User: The target is an mRNA interferase from Moorena.

Target sequence: MVAIPKQFEVYLVCLDPTIGFEIKKTRPCVIISPNEMNKYIKTVIIAPMTTAKRNYPTRVNLTFKGKEAQVVLDQIRTIDKSRLINKLGKLPEEIGNQVVDTLVEMFSRD

Starting binder: MSKEELVEKYFEEYLRRNPKIRGKLSKKLIEIIKNALINLAEDDDDYDEKKLKGDINFLMAGFREEVEEEEKEKKKQ

In silico complex, binder last:
């Protein structure tokens, strides 16, 4: 049974079904939605994670539980909380701040 | 050896070496974790045993911490 998810917590999440080149299947994801949303709404917003290394400006690099990983911010998604399988941990605060800064820049006006 | 075979071999070995962690996992959750490991491996064209062992540690860290906490609580009793 999953407790109320908190911002920057990392969960194992089932992402299927998906279409096209969307990141698929079960994988680690970070909660990016704010705690007020997470507490009262049936959905959360997540970004998938990968342990493969790619140099894209929409990816945030980190070391998580002794492993180099990336948060994939170009594939954020709203999901029902029932898709959250198991908590894996939480991002360091510094990495959470970097995630937010990257998201703000991504959505800034050209 | 395929990425699926690599995951099957080394995750089963991990569970054998870590029976307290194994005991916390349902058969369904074990299969879900195996699938997650395969998916991480599929992201990486140059995947090997060392990367897999790191991914296992990454996904299993929460269970390891839970077991360590339970052992500390037993010593206090």
């Amino acid at each position: 049974m999953v407790a109320i998810p908190k911002q920057f917590e990392v969960y194992l999440v089932c992402l299927d079904p998906t279409i096209g080149f969307e990141i698929k299947k079960t994988r680690p994801c970070v909660i990016i939605s704010p705690n007020e949303m997470n507490k009262y709404i049936k959905t959360v917003i997540i970004a998938p994670m990968t342990t493969a290394k790619r140099n894209y400006p929409t990816r945030v690099n980190l070391t998580f539980k002794g492993k180099e990983a990336q948060v994939v911010l170009d594939q954020i998604r709203t999901i029902d909380k029932s898709r959250l399988i198991n908590k894996l941990g939480k991002l360091p605060e510094e990495i959470g701040n970097q995630v937010v800064d990257t998201l703000v820049e991504m959505f800034s006006r050209d | 050896m395929s990425k699926e075979e690599l995951v099957e071999k080394y995750f089963e070995e991990y569970l054998r070496r870590n029976p307290k962690i194994r005991g916390k996992l349902s058969k369904k959750l074990i299969e879900i974790i195996k699938n997650a490991l395969i998916n991480l491996a599929e992201d990486d064209d140059d995947y090997d045993e060392k990367k897999l062992k790191g991914d296992i540690n990454f996904l299993m860290a929460g269970f390891r911490e839970e077991v360590e906490e339970e052992e500390k609580e037993k010593k206090k009793q």

Advisor: All structures and outcomes here are a structural model's predictions, plausible but untested by experiment.

User: The first step mutates the binder with A36Y/E65Q. What happens?

Advisor: Binder A36, in helix 3, rests against target T26, and binder E65, in helix 4, forms a salt bridge with target K65. The variant comes out far behind in the prediction, with no reliable placement on the target. Crowding by tyrosine, the lost charge or both could be responsible.

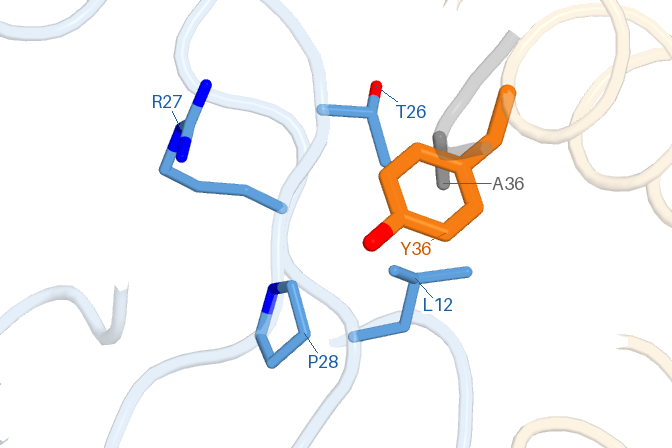
A36Y near target L12, T26, R27 and P28, with the old side chain gray, the new one orange and target residues blue. Dashes in these pictures mark polar contacts in a single prediction; only those that persist from model to model count as bonds in the text.

User: What about F63H?

Advisor: Binder F63, in helix 4, lies against target N86. The mutant is predicted to bind more tightly and becomes the baseline. Histidine only grazes N86, so added contact is not the explanation; a smaller, more polar ring may suit this polar neighbor.

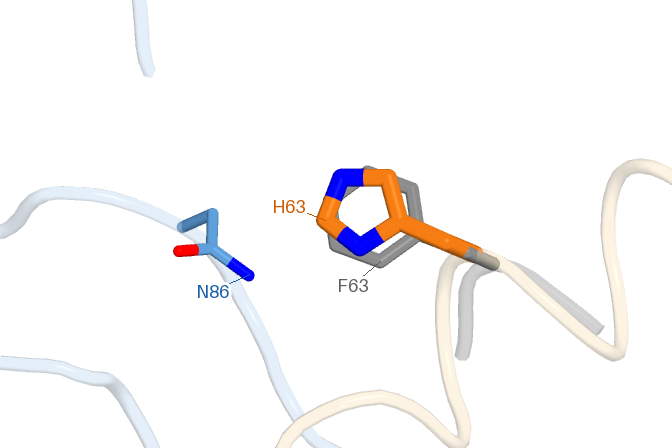
F63H beside target N86.

User: And I33M?

Advisor: Binder I33, in helix 3, just brushes target L12. Predicted binding is much weaker, and the model finds no convincing complex. So light a contact hardly explains this, though branched isoleucine may support the binder's own packing.

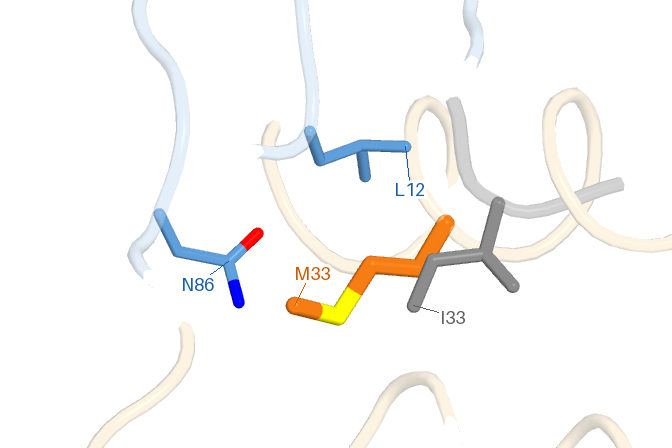
I33M near target L12 and N86.

User: What does G62P do?

Advisor: Binder G62, in helix 4, has no lasting contact with the target. Proline comes out ahead in the prediction and is kept. It meets target L88, while binder N39 gains contact with target K25. The ring probably offers leucine a nonpolar surface that glycine lacks, and may stiffen the backbone.

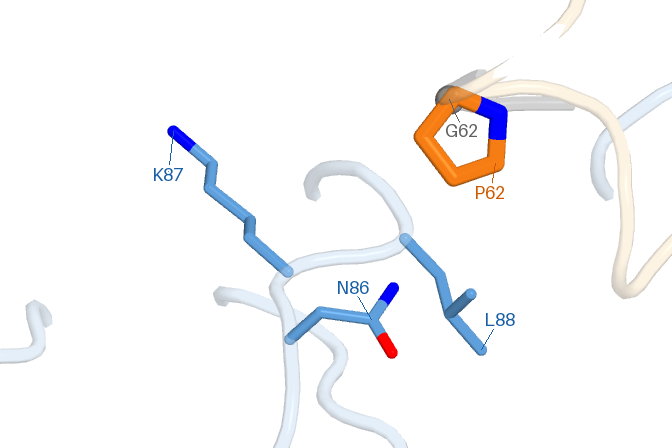
G62P alongside target N86, K87 and L88.

User: How does D43T/E65A fare?

Advisor: Binder D43, in helix 3, forms a salt bridge with target R27, a hydrogen bond to target T50 and a backbone hydrogen bond to target R54. Binder E65 pairs with target K65. The variant falls far behind in the prediction, without a dependable binding arrangement. Removing acids that face basic residues is a likely cause, but their shares cannot be separated.

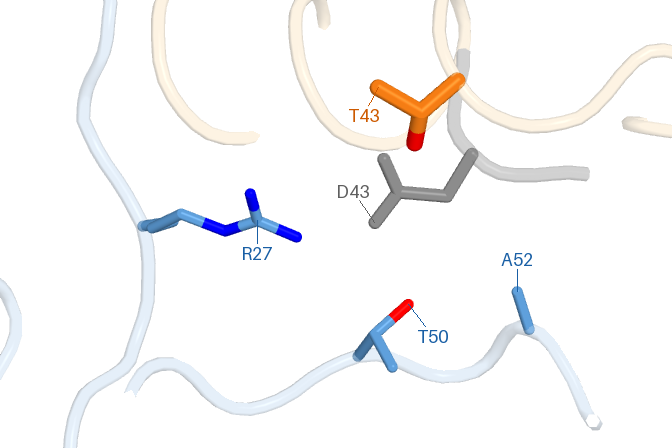
D43T near target R27, T50 and A52.

User: What comes of L29M?

Advisor: Binder L29, in helix 3, skims target I85 and N86. The model expects much weaker binding. Methionine settles against I85 and binder N35 reaches target K24, but binder L40 and F58 lose target T50 and T51, respectively. The binder may be shifting at the expense of its central contacts.

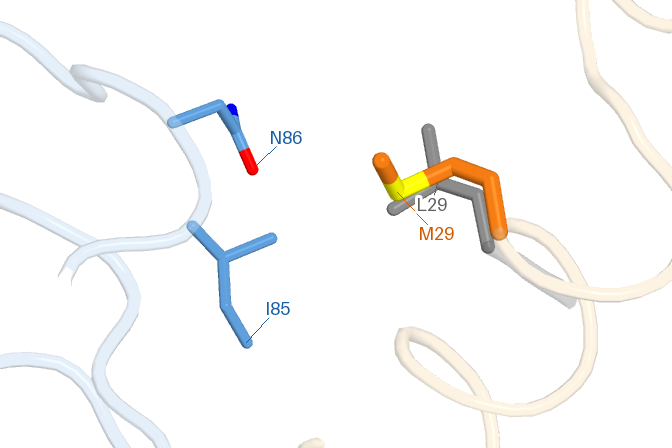
L29M beside target I85 and N86.

User: What if the mutation is E65R?

Advisor: This reverses the charge that pairs with target K65, and it comes out far behind in the prediction. Arginine finds no stable partner. Binder F58 and L59 gain target L88, and binder H63 hydrogen-bonds to target N86, but contacts with target T50, A52 and K67 are lost. Repulsion from K65 plausibly displaces the binder.

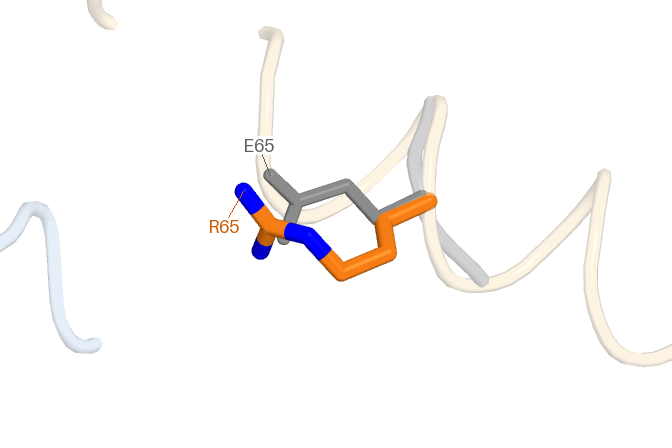
E65R, with the old binder overlaid on the new pose and no target residue near enough to draw.

User: And L59Y?

Advisor: Binder L59, in helix 4, lightly touches target L12 and L88. With tyrosine, predicted binding weakens sharply and no trustworthy complex emerges. The larger, hydroxyl-bearing ring may not fit between these leucines.

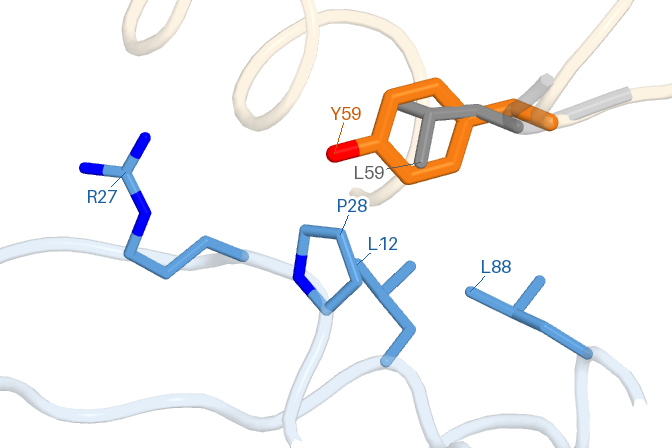
L59Y among target L12, R27, P28 and L88.

User: What happens with G23K/F58M?

Advisor: Binder G23, in helix 2, has no persistent target contact. Binder F58, in helix 4, nestles against target P28, T51, F64, K65 and K67. The pair is predicted to bind more tightly, and both mutations join the baseline. Methionine keeps those partners except P28, while the lysine stays clear of the target. Flexible methionine may fit better, or lysine may steady its helix; neither can be credited alone.

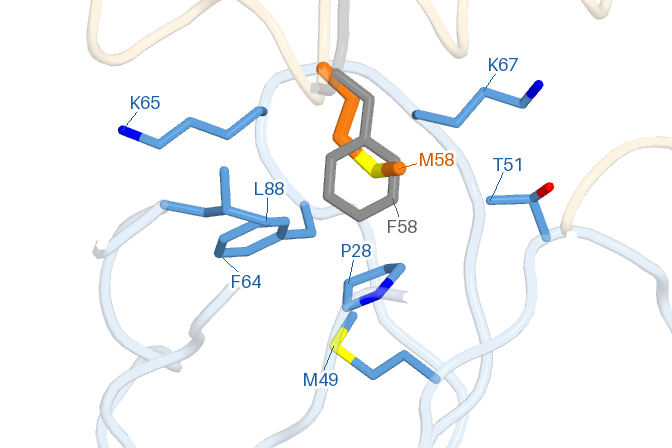
F58M amid target P28, M49, T51, F64, K65, K67 and L88.

User: How about D55E?

Advisor: Binder D55, in helix 4, sits against target T51, hydrogen-bonds to it and forms a salt bridge with target K67. Glutamate comes out behind in the prediction. It keeps the hydrogen bond but touches K67 without the bridge, while binder D44 loses target A52 and binder M58 loses T51. The extra carbon probably misplaces the charge.

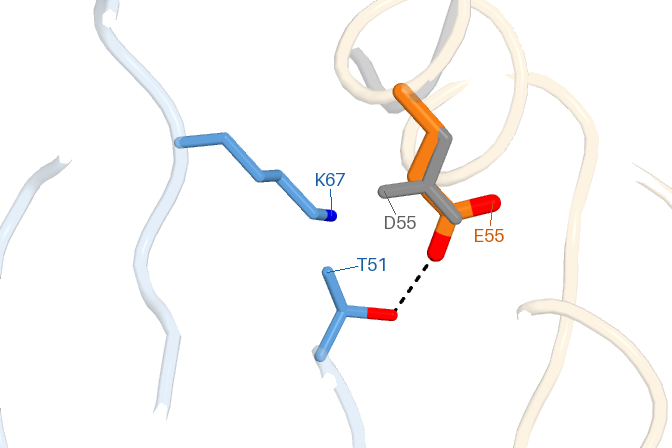
D55E beside target T51 and K67.

User: What does L29M/E42G give?

Advisor: Both lie in helix 3, where binder L29 grazes target I85 and N86 and binder E42 grazes target K25. The prediction is about level, so the baseline stays. Methionine touches as lightly as leucine, and glycine makes no steady contact. Binder N35 gains target I23 and K24, while binder N39 loses K25. L29M's earlier penalty evidently depends on context, since both the baseline and the accompanying mutation differ here.

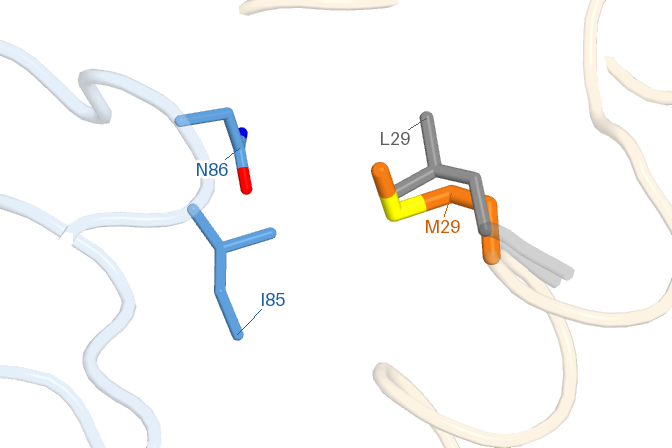
L29M near target I85 and N86.

User: And A36F?

Advisor: This replaces the small methyl group facing target T26. The mutant is predicted to bind far more weakly and cannot be placed with confidence. A ring alone is enough to do this, suggesting little room where helix 3 meets the target's strand.

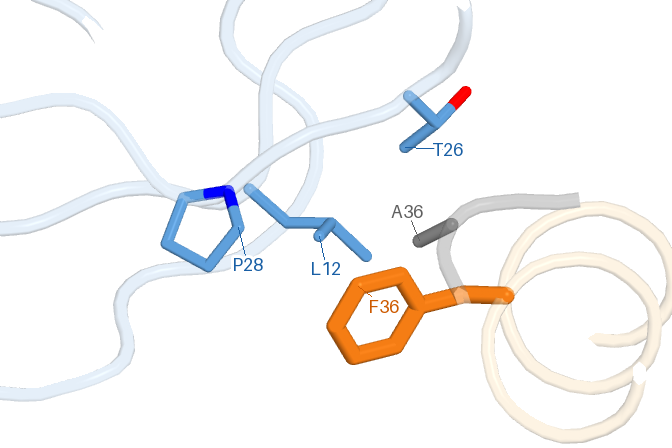
A36F near target L12, T26 and P28.

User: What about I21V?

Advisor: Binder I21, in helix 2, has no regular contact with the target. Valine comes out behind in the prediction. It makes no contact either, yet binder D44 and D55 lose target A52 and T51, while binder L59 gains target L88. The effect looks indirect, perhaps through the binder's internal packing.

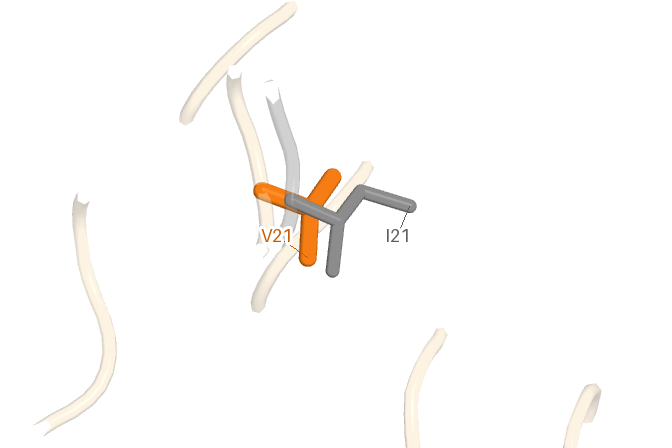
I21V, with no target residue close enough to show.

User: How does D55N do?

Advisor: It neutralizes the aspartate linking target T51 and K67, and predicted binding is weaker. Asparagine hydrogen-bonds to K67, but the salt bridge is gone, and both it and binder M58 lose T51. Together with D55E, this suggests that charge and length both matter.

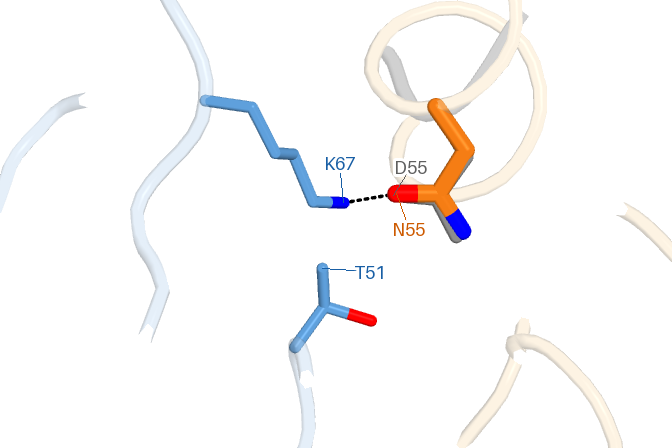
D55N beside target T51 and K67.

User: And M58Q?

Advisor: Binder M58 lies against target T51, F64, K65 and K67. Glutamine lands far behind in the prediction, with no credible docked arrangement. Its size resembles methionine's, so the likely problem is a polar amide pressed against F64 and the lysines' carbon chains.

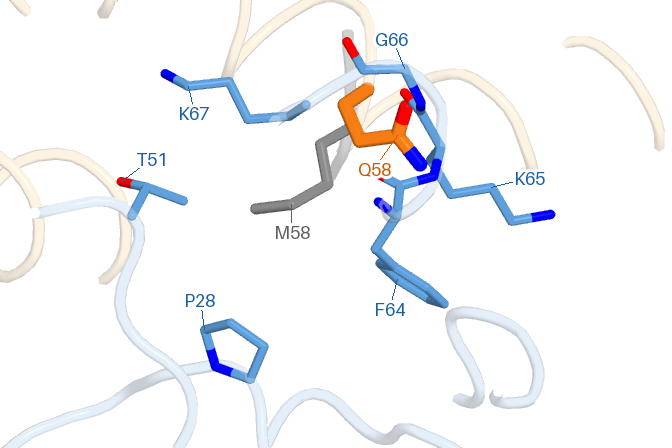
M58Q, overlaid on the earlier design's pose, near target P28, T51, F64, K65, G66 and K67.

User: What follows from N39H?

Advisor: Binder N39, in helix 3, touches target K25 and hydrogen-bonds to the backbone of target T26. Much weaker binding is predicted. Histidine preserves both interactions and binder L59 gains target L88, but binder D44 and D55 lose target A52 and T51. The bulkier ring may keep its local bond by tilting the binder.

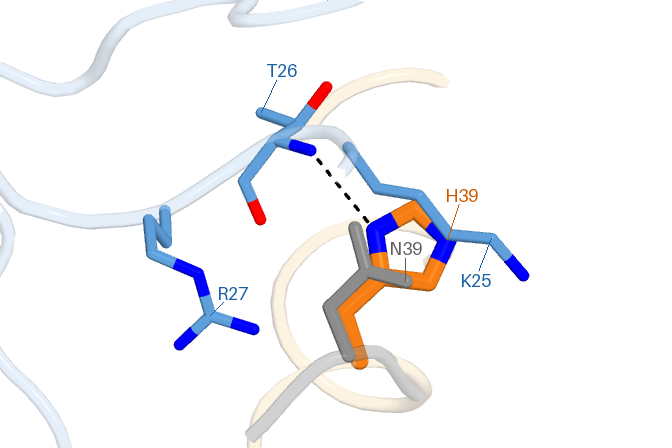
N39H alongside target K25, T26 and R27.

User: What about R17E/I38V?

Advisor: Neither binder R17, in helix 1, nor binder I38, in helix 3, consistently touches the target. The prediction is essentially unchanged, and neither mutation is kept. The replacements also make no steady contact, which probably explains the tolerance.

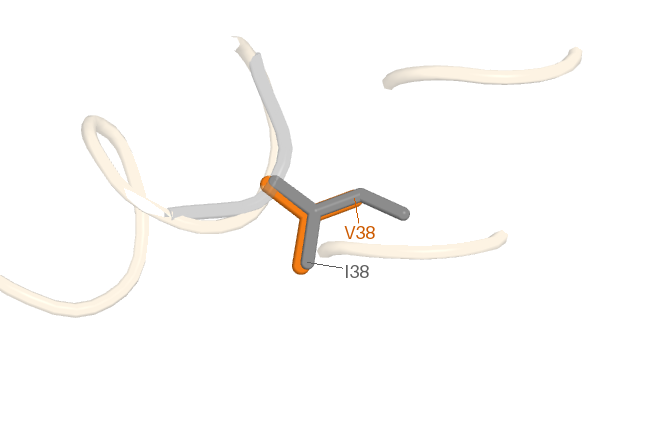
I38V, with no target residue within drawing range.

User: And A36L/E65P?

Advisor: Binder A36 faces target T26, and binder E65 pairs with target K65. This combination comes out far behind in the prediction, leaving the binder's placement uncertain. Leucine may crowd the strand, while proline removes the charge and could kink helix 4; either might suffice.

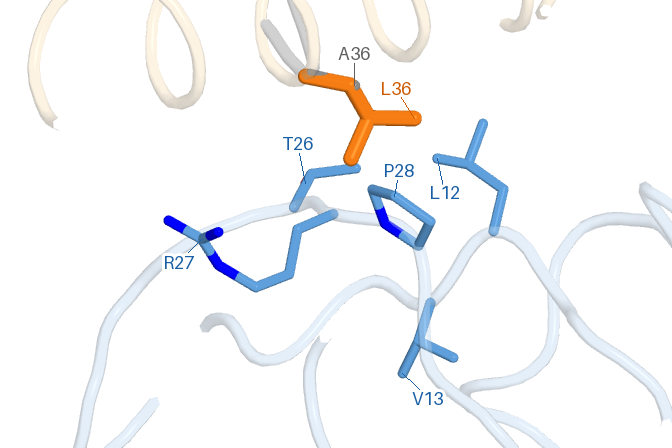
A36L, overlaid on the earlier design's pose, near target L12, V13, T26, R27 and P28.

User: How does M58F/H63Y fare?

Advisor: Binder M58 contacts target T51, F64, K65 and K67, and binder H63 brushes target N86. The variant is predicted to bind more weakly, so the baseline holds. Phenylalanine regains target P28 but loses K65, and tyrosine hydrogen-bonds to N86. The result fits the earlier gains with smaller residues at both positions, without isolating either.

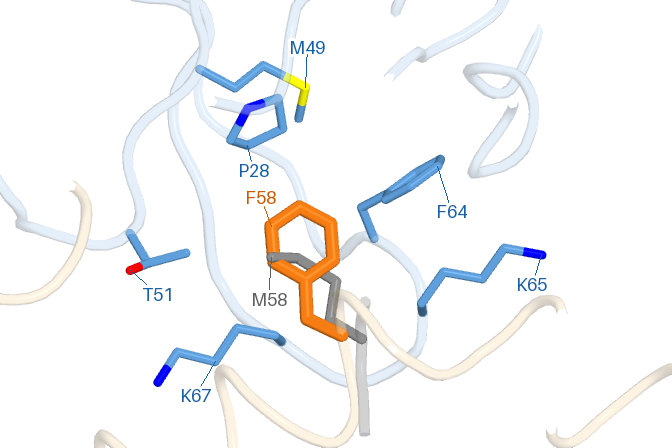
M58F amid target P28, M49, T51, F64, K65 and K67.

User: Which design is best overall, and what does this target want?

Advisor: The best carries G23K/F58M/G62P/F63H. It comes out far ahead of the start in the prediction, with a confidently modelled interface.

Final binder: MSKEELVEKYFEEYLRRNPKIRKKLSKKLIEIIKNALINLAEDDDDYDEKKLKGDINMLMAPHREEVEEEEKEKKKQ

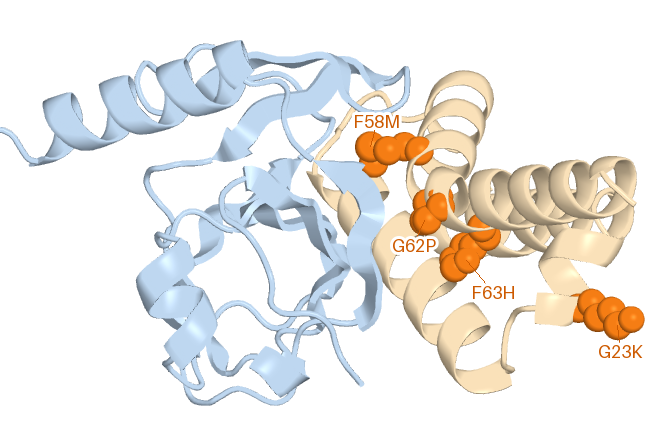
The final complex, with the target pale blue, the binder pale orange and side chains that differ from the start as orange spheres.

The predictions favor binder helices 3 and 4 presenting acids to the target's basic residues: D43 to target R27, D55 to target K67 and E65 to target K65. Position 55 does best with short, charged aspartate, which also holds target T51. The case for D43 is less direct, since it changes only in a pair.

Along helix 3, they favor tiny A36 against target T26 and compact N39 bonding to that residue's backbone. Binder I32 and L40 supply nonpolar contact with target I85, P28 and T50, though neither is varied. In helix 4, they favor nonpolar methionine at 58 against target F64, proline at 62 against target L88 and histidine at 63 near target N86.

They disfavor bulk at binder positions 36, 39 and 59, a polar amide at 58 and positive charge at 65. Binder I21 and I33 are best preserved despite little or no target contact, and a new contact is a poor trade when it loosens the hold on target T50, T51 and A52.